# Side-chain swaps in a nanobody against ApaG

Our target is the Co2+/Mg2+ efflux protein ApaG from Flavobacteriales.

Target sequence: MTTALNSGIIISVDSRYEEKFSNPIAKLYLFSYGIRIENKNEGAIQLISRYWKITDSNTHEREVKGEGVIGEKPIIKPGESYTYRSSCDFTTDMGKMSGYYVMKNLESGLNFNVEIPEFSLIVPYKLN

Starting nanobody, numbered sequentially rather than by an antibody scheme: EVQLVESGGGLVQAGGSLRLSCVASGITFSEFNGAWYRQPPGNERDWVATIVRDKIIYADSVKGRFTVSRDNAKNTLYLQMNSLEPEDTATYYCWDINDAIWGQGTLVTVSS

Modelled complex:
């Protein structure tokens, strides 16, 4: 699990290899990742959009940009948390993800970026 | 709220074809990672196919007969089933890998 604090927002990431949905022979390695976003600010925030940089260990890179997460633009009240899970595929047995969320401070109306800490996605048999 | 709704099941003669639809709502469908499963009467759910972005992988039992496709504008995942056999009789389920959610299923019956 990887955790970072930025702009009064704590982001925690966990990841898991999804063996049942992967096929190494076809070069499909699927991981799921869980994100926990905790609002330590005194005002409510809203997640507006996300940016991901996804790097496969064979050096291929791609980007994902989109509105919200999992079809939502959650509002996170002061002291509350929001969690979701999603997935990412790789053509090799390891890679990494990093990025940021665009958040909106609902008191000021201003947007701000919250960095997502870089995390690795490694098939468990590679960790020994 | 994430929802998956399958449709297109029915009765078909062996050798025939059917196209199943899985309409997703409450998600950004361009990021949808999904699978088709089927549950034959009295049996456990069997994996049929997986789609992750533009990569599609099939179970050996359906390879060459079934085709998965998607239409992002309609938030829909399709399963085109050709050359159907009585052994393909099952309730077919769409699975959202990201959200760990099943649809309610659509029954396909293949008569000999």
């Amino acid at each position: 699990m990887t955790t970072a604090l930025n702009s009064g927002i704590i982001i925690s990431v966990d990841s898991r290899y999804e063996e049942k949905f992967s096929n190494p022979i076809a070069k499909l390695y699927l991981f799921s990742y869980g994100i926990r976003i905790e609002n330590k600010n005194e005002g409510a925030i809203q997640l507006i959009s996300r940016y991901w940089k996804i790097t496969d260990s064979n050096t291929h890179e791609r980007e994902v940009k989109g509105e919200g997460v999992i079809g939502e633009k959650p509002i996170i009240k002061p002291g509350e948390s929001y969690t979701y899970r999603s997935s990412c595929d790789f053509t090799t047995d390891m890679g990494k993800m990093s990025g940021y969320y665009v958040m909106k401070n609902l008191e000021s109306g201003l947007n701000f970026n919250v960095e997502i800490p870089e995390f690795s996605l490694i098939v468990p048999y590679k960790l020994n | 709220e994430v929802q998956l709704v399958e449709s297109g099941g029915g009765l078909v003669q062996a050798g025939g074809s059917l196209r199943l639809s899985c309409v997703a709502s409450g998600i950004t469908f361009s990021e949808f990672n999904g699978a088709w499963y089927r549950q034959p009467p009295g049996n456990e759910r069997d994996w049929v196919a997986t789609i992750v972005r533009d990569k599609i992988i099939y179970a050996d039992s359906v390879k060459g007969r079934f085709t998965v496709s998607r239409d992002n504008a309609k938030n829909t995942l399709y399963l085109q089933m050709n050359s159907l056999e009585p052994e393909d009789t099952a309730t077919y389920y769409c699975w959202d890998i990201n959200d760990a959610i099943w649809g309610q299923g659509t029954l396909v019956t293949v008569s000999s």

Every structure and outcome here is a computer prediction, and nothing has been measured.

## N33Q + D99S

We begin with the binder's N33 in CDR1 and D99 in CDR3. The starting design has no reliable pose, so we cannot say what either touches. The mutant is inferior by the score. Its placement is just as uncertain, which leaves no structural explanation.

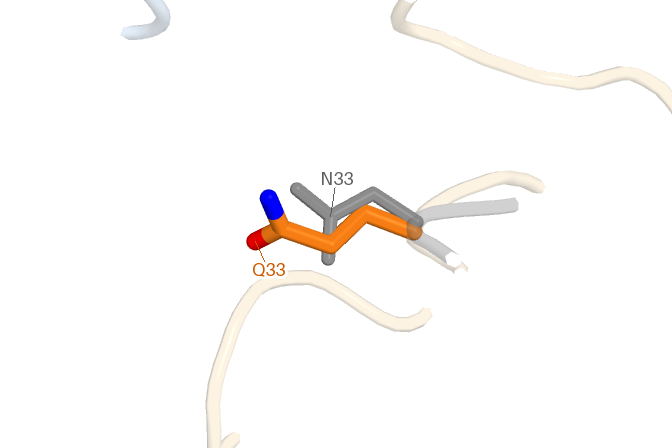
N33Q, with the old binder laid onto the new pose: the old side chain is gray, the new one orange, and target residues, blue elsewhere, are too distant to draw. Only one of the repeated predictions is pictured each time, with dashes for its possible hydrogen bonds; a bond that most other predictions lack is treated as absent in the text.

## E31V

Back on the starting design, we trade CDR1's acidic E31, whose partners are unknown, for valine. The swap is predicted to diminish binding. Again, there is no trustworthy pose to tell us why.

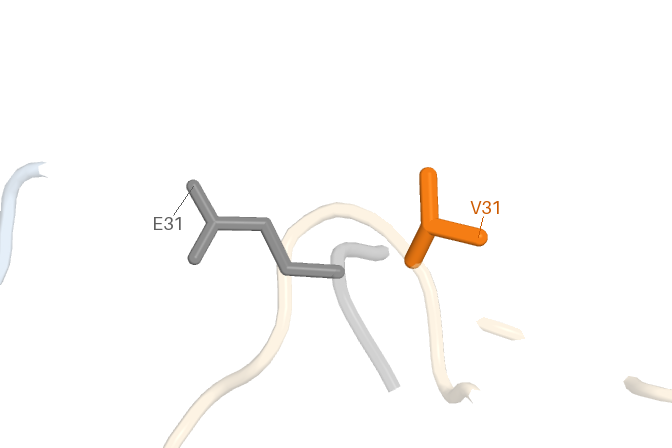
E31V, with the old binder laid onto the new pose and no target residue within range.

## G26M

Next the binder's G26, also in CDR1 and without known contacts, becomes methionine. The score is essentially unchanged. The pose stays unresolved, and we keep the starting design.

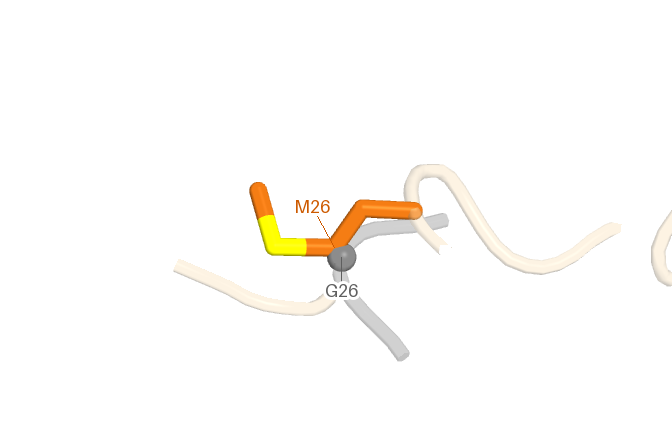
G26M, with the old binder laid onto the new pose and no target residue nearby.

## N98H + A100M

Now we enlarge two CDR3 residues, N98 and A100, neither of which has an established partner. The pair is predicted to boost binding, and this mutant becomes the parent sequence, the one we build on.

A credible pose appears. H98 grazes the target's R85, S86 and S87, while M100 rests against its S32 and S87. The larger side chains may give the loop enough surface to settle on the target, though we cannot divide the credit.

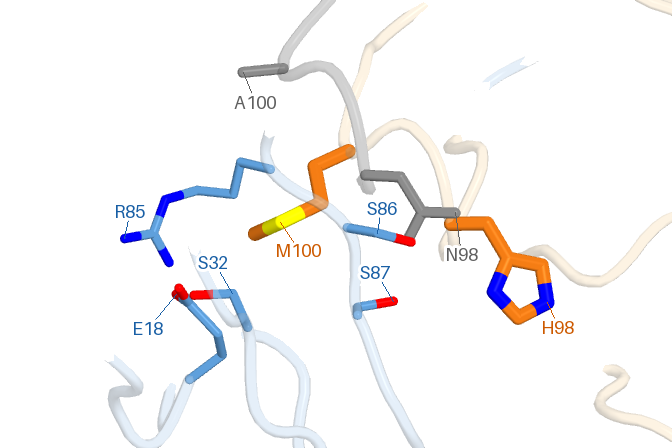
N98H + A100M beside target residues E18, S32, R85, S86 and S87.

## R53D + I97Q + D99K

In the parent sequence, CDR2's R53 forms a salt bridge with the target's D89 and lies against its R62, despite their like charges. The binder's I97 packs against target L30 and hydrogen-bonds through its backbone to target S87, while D99 only brushes target I70.

This mutant is far inferior by the score, and the pose is lost. Plausibly, aspartate repels D89 and glutamine suits L30 poorly, but the three swaps are confounded.

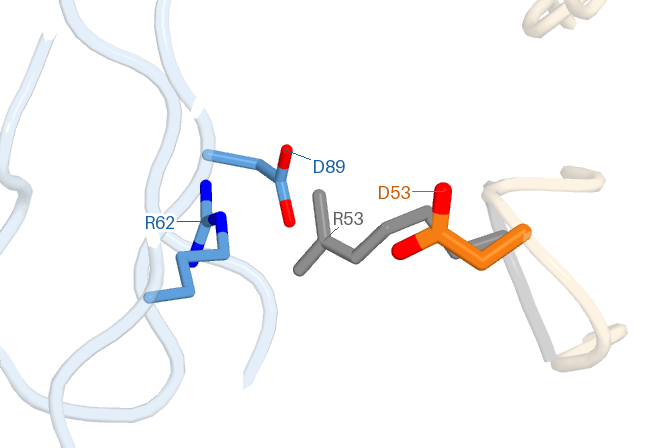
R53D near target R62 and D89, with the mutant laid onto the earlier pose.

## I27L + I57D

The binder's I27 in CDR1 has no lasting contact, whereas I57 in CDR2 leans on the target's N23 and A26. Together, these swaps are predicted to diminish binding. No reliable pose survives. A charge in place of a hydrophobic contact is the likelier cause, although I27L may contribute.

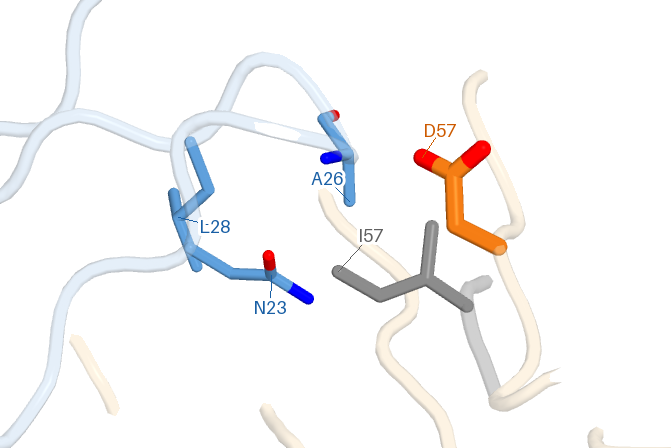
I57D with target residues N23, A26 and L28.

## R53A

Here we cut the binder's R53 back to alanine, removing the side chain that reaches target D89 and R62. Predicted binding is sharply diminished, and the pose disappears. Because this swap stands alone, we can infer that the arginine is an anchor, its salt bridge and packing apparently outweighing any repulsion from R62.

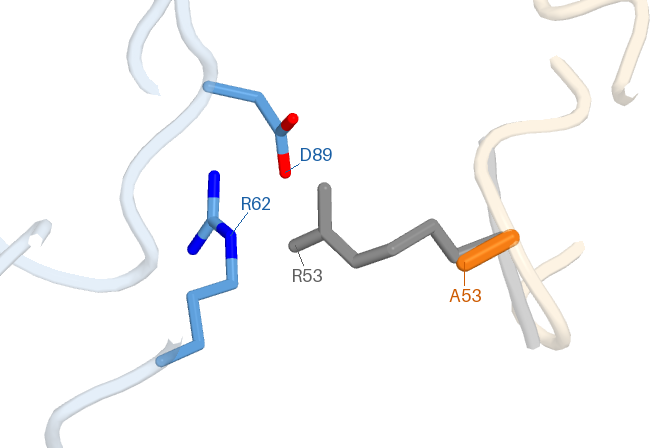
R53A near target R62 and D89, with the mutant laid onto the earlier pose.

## V52I + R53K + D99E

Consider three conservative swaps. The binder's V52 packs against target D89, R53 pairs with that same aspartate, and D99 skims target I70. By the score, the mutant is greatly inferior.

It has no dependable pose, even though every charge is preserved. Lysine may lack the reach and hydrogen-bonding geometry of arginine, but either of the other swaps could share the blame.

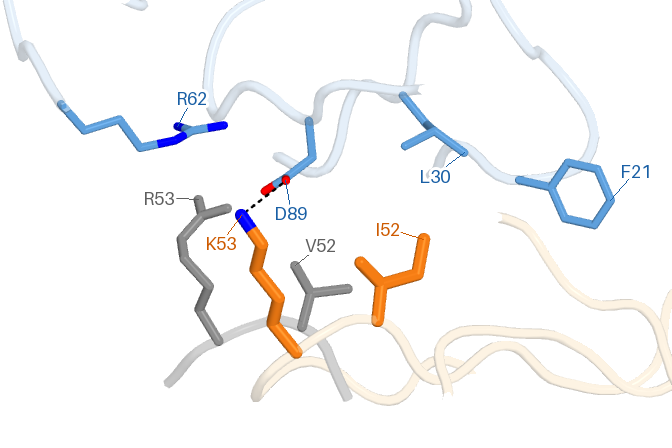
V52I + R53K with target residues F21, L30, R62 and D89.

## I57V + H98R

We shorten the binder's I57, which sits on target N23 and A26, and replace H98, which lightly meets target residues 85 to 87. The prediction is for greatly diminished binding, with no settled pose. Valine may give up useful packing, and arginine may be unwelcome near the target's R85; neither idea is tested separately.

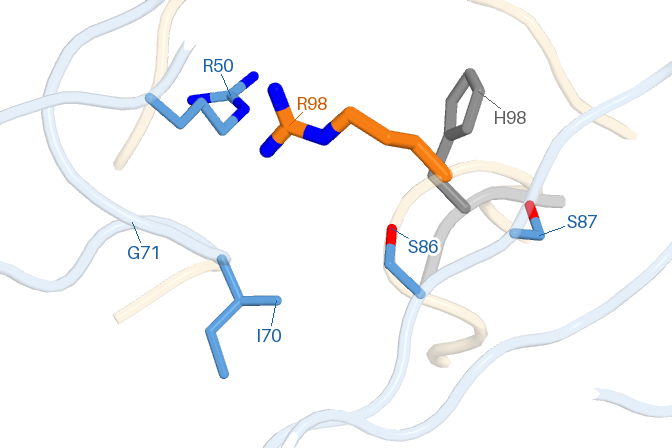
H98R among target residues R50, I70, G71, S86 and S87.

## F29K

The binder's F29, in CDR1, makes no consistent contact with the target. With lysine there, the mutant is superior by the score and becomes the parent sequence.

K29 has no consistent contact either. Over in CDR3, however, H98 gains two hydrogen bonds to the backbone of target S87, one from its own backbone. The effect seems indirect, and the contacts do not reveal how it arises.

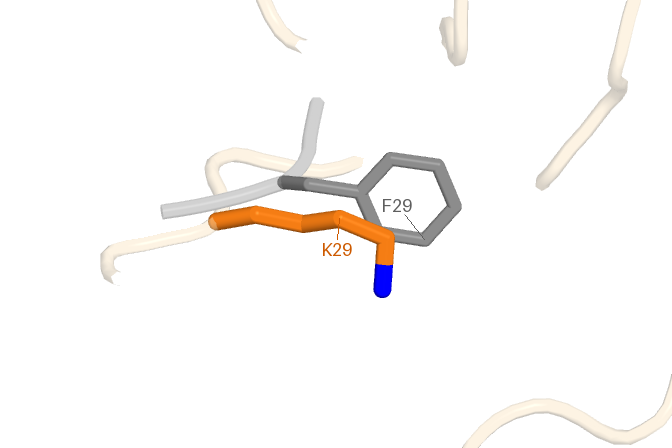
F29K, with no target residue close enough to draw.

## I57L + W95L

The binder's I57 now rests on target A26, and W95 in CDR3 covers target F21 and L30. Making both leucine is predicted to diminish binding.

L57 touches target A26 and L28, while L95 keeps F21 but loses L30. The binder's Y37 also leaves F21 as M100 reaches it, and H98 rearranges its hydrogen bonds to target S87. With contacts both gained and lost, the cause is unclear.

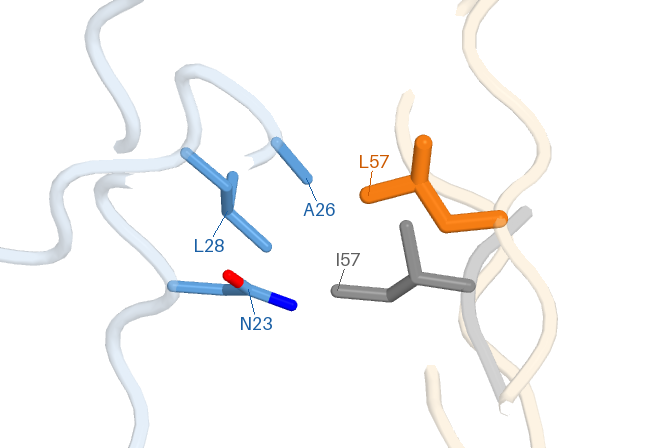
I57L with target residues N23, A26 and L28.

## G26S + I97G + H98Q

The binder's G26 just reaches target G71. I97 packs against target L30 and bonds to S87, and H98 hydrogen-bonds with target S86 and S87. This combination proves far inferior by the score and has no credible pose. Glycine removes a hydrophobic side chain and loosens the backbone, which could undo the bonds to that target strand, though the other swaps may matter too.

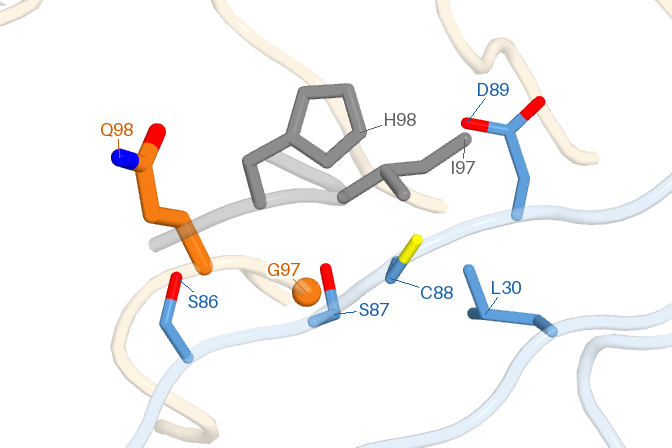
I97G + H98Q beside target residues L30, S86, S87, C88 and D89.

## M100Y

In the parent sequence, M100 lies against the target's E18, S32, S86 and S87. Tyrosine in its place is predicted to diminish binding.

Y100 hydrogen-bonds to target R16 and E18 and packs against E18, S32, R85 and S86. But it no longer packs on S87, and H98 loses its backbone-to-backbone bond with that residue. The rigid ring probably nudges the loop out of position, so new hydrogen bonds need not mean a better design.

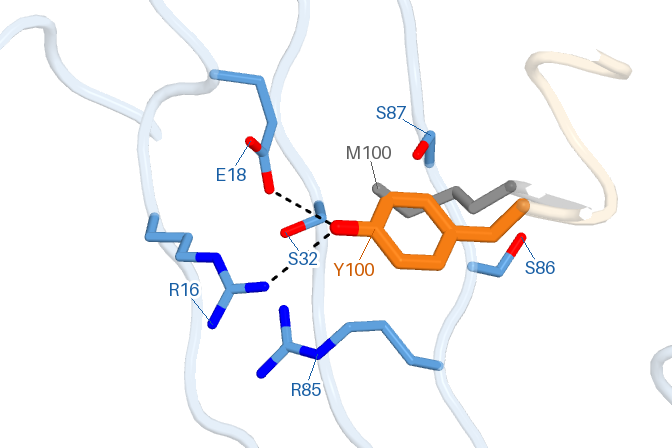
M100Y among target residues R16, E18, S32, R85, S86 and S87.

## I56T

The binder's I56, in CDR2, has no regular partner on the target. Threonine leaves the score about level, so the parent sequence stays. T56 also keeps off the target, which may explain the tolerance, although neighboring K55 gains a hydrogen bond to the backbone of target K27.

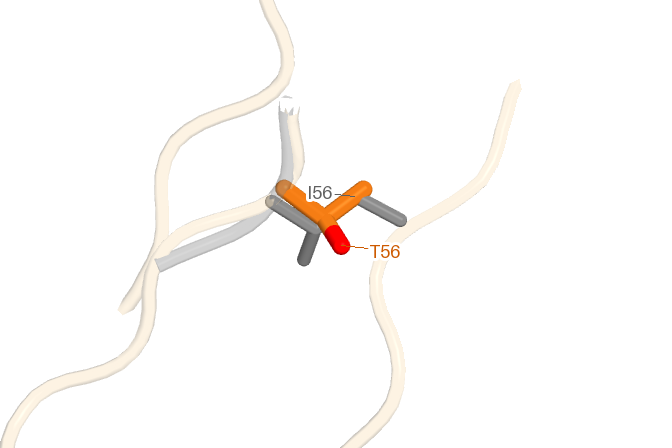
I56T, with no target residue in range.

## T50A + R53Q + M100I

The binder's T50 in CDR2 grazes target L28, R53 holds its salt bridge to target D89, and M100 sits against target E18, S32, S86 and S87. These swaps are predicted to diminish binding severely, and the pose dissolves. Losing the arginine could be enough, as R53A suggests, so we learn little about the other two.

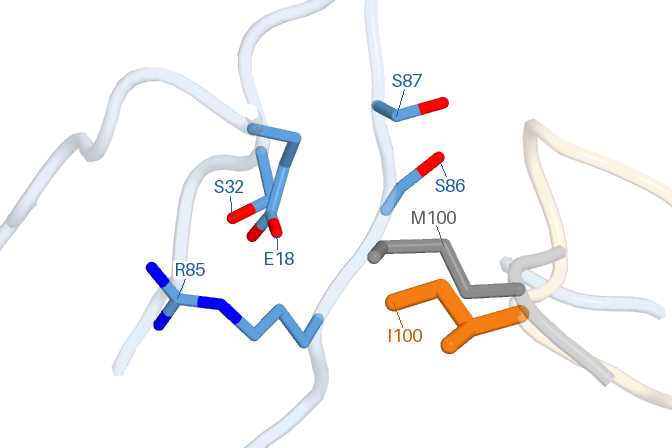
M100I near target E18, S32, R85, S86 and S87, with the mutant laid onto the earlier pose.

## K55R + W95L + D99W

CDR2's K55 hydrogen-bonds to the backbone of target A26 and lies against target K27. The binder's W95 covers target F21 and L30, and D99 brushes target I70. The mutant is superior by the score, and we keep all three swaps.

The pose shifts. R55 bonds to the backbones of target A26 and K27 and packs against T91. L95 retains F21, while W99 has no stable contact. The binder's W47 gains target N23 and A26, and I97 gains L28. In exchange, Y37 leaves target F21, V52 leaves D89, and I97 loses its bond to S87.

Arginine's extra hydrogen-bond donors plausibly suit that target loop, but no swap is isolated. Notice that W95L also appeared in an inferior mutant, so we cannot call it helpful by itself.

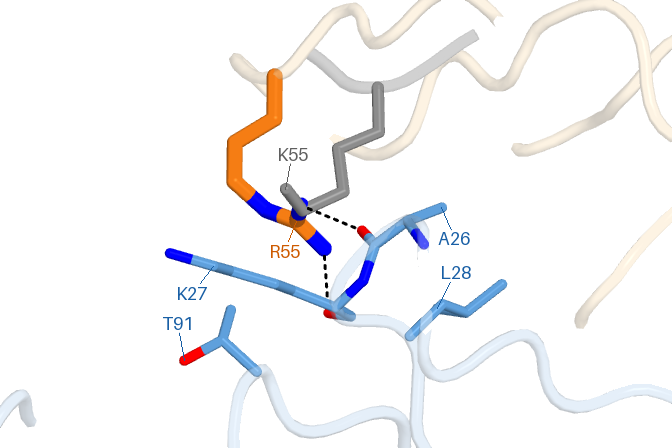
K55R with target residues A26, K27, L28 and T91.

## What the predictions favor

The best design carries F29K + K55R + W95L + N98H + D99W + A100M. It is far superior to the start by the score, though its modelled interface is only moderately confident.

Its sequence: EVQLVESGGGLVQAGGSLRLSCVASGITKSEFNGAWYRQPPGNERDWVATIVRDRIIYADSVKGRFTVSRDNAKNTLYLQMNSLEPEDTATYYCLDIHWMIWGQGTLVTVSS

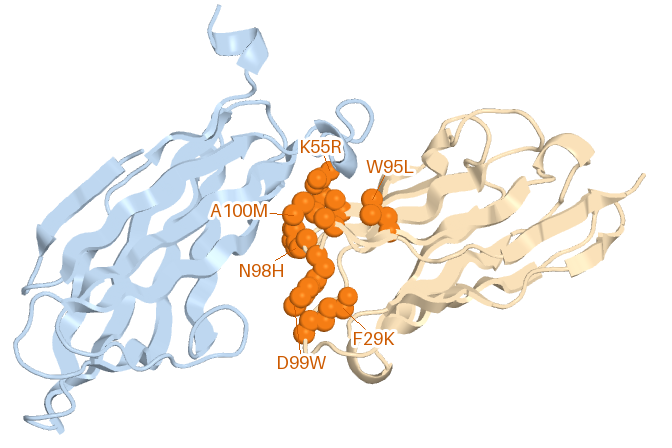
The final complex, with the target pale blue, the binder pale orange and side chains that differ from the start as orange spheres.

The predictions favor an arginine at binder position 53, paired with target D89. Every mutant lacking it loses its pose. They also favor arginine at 55, bonding to the target's backbone at A26 and K27, and histidine at 98, bonding to target S87 and D89, although neither is tested alone.

Around these, the target appears to want hydrophobic packing. The binder's L95, M100 and framework W102 meet target F21, while V52, I97 and M100 cover target L28 and L30. Framework W47 and I57 rest on the target loop around A26. Away from the interface, lysine is preferred to phenylalanine at binder position 29.

The predictions argue against replacing the binder's R53 or putting tyrosine in place of its flexible M100. More tentatively, since the evidence comes from combined swaps, they discourage a charge at 57, a polar residue or glycine at 97, and replacing H98.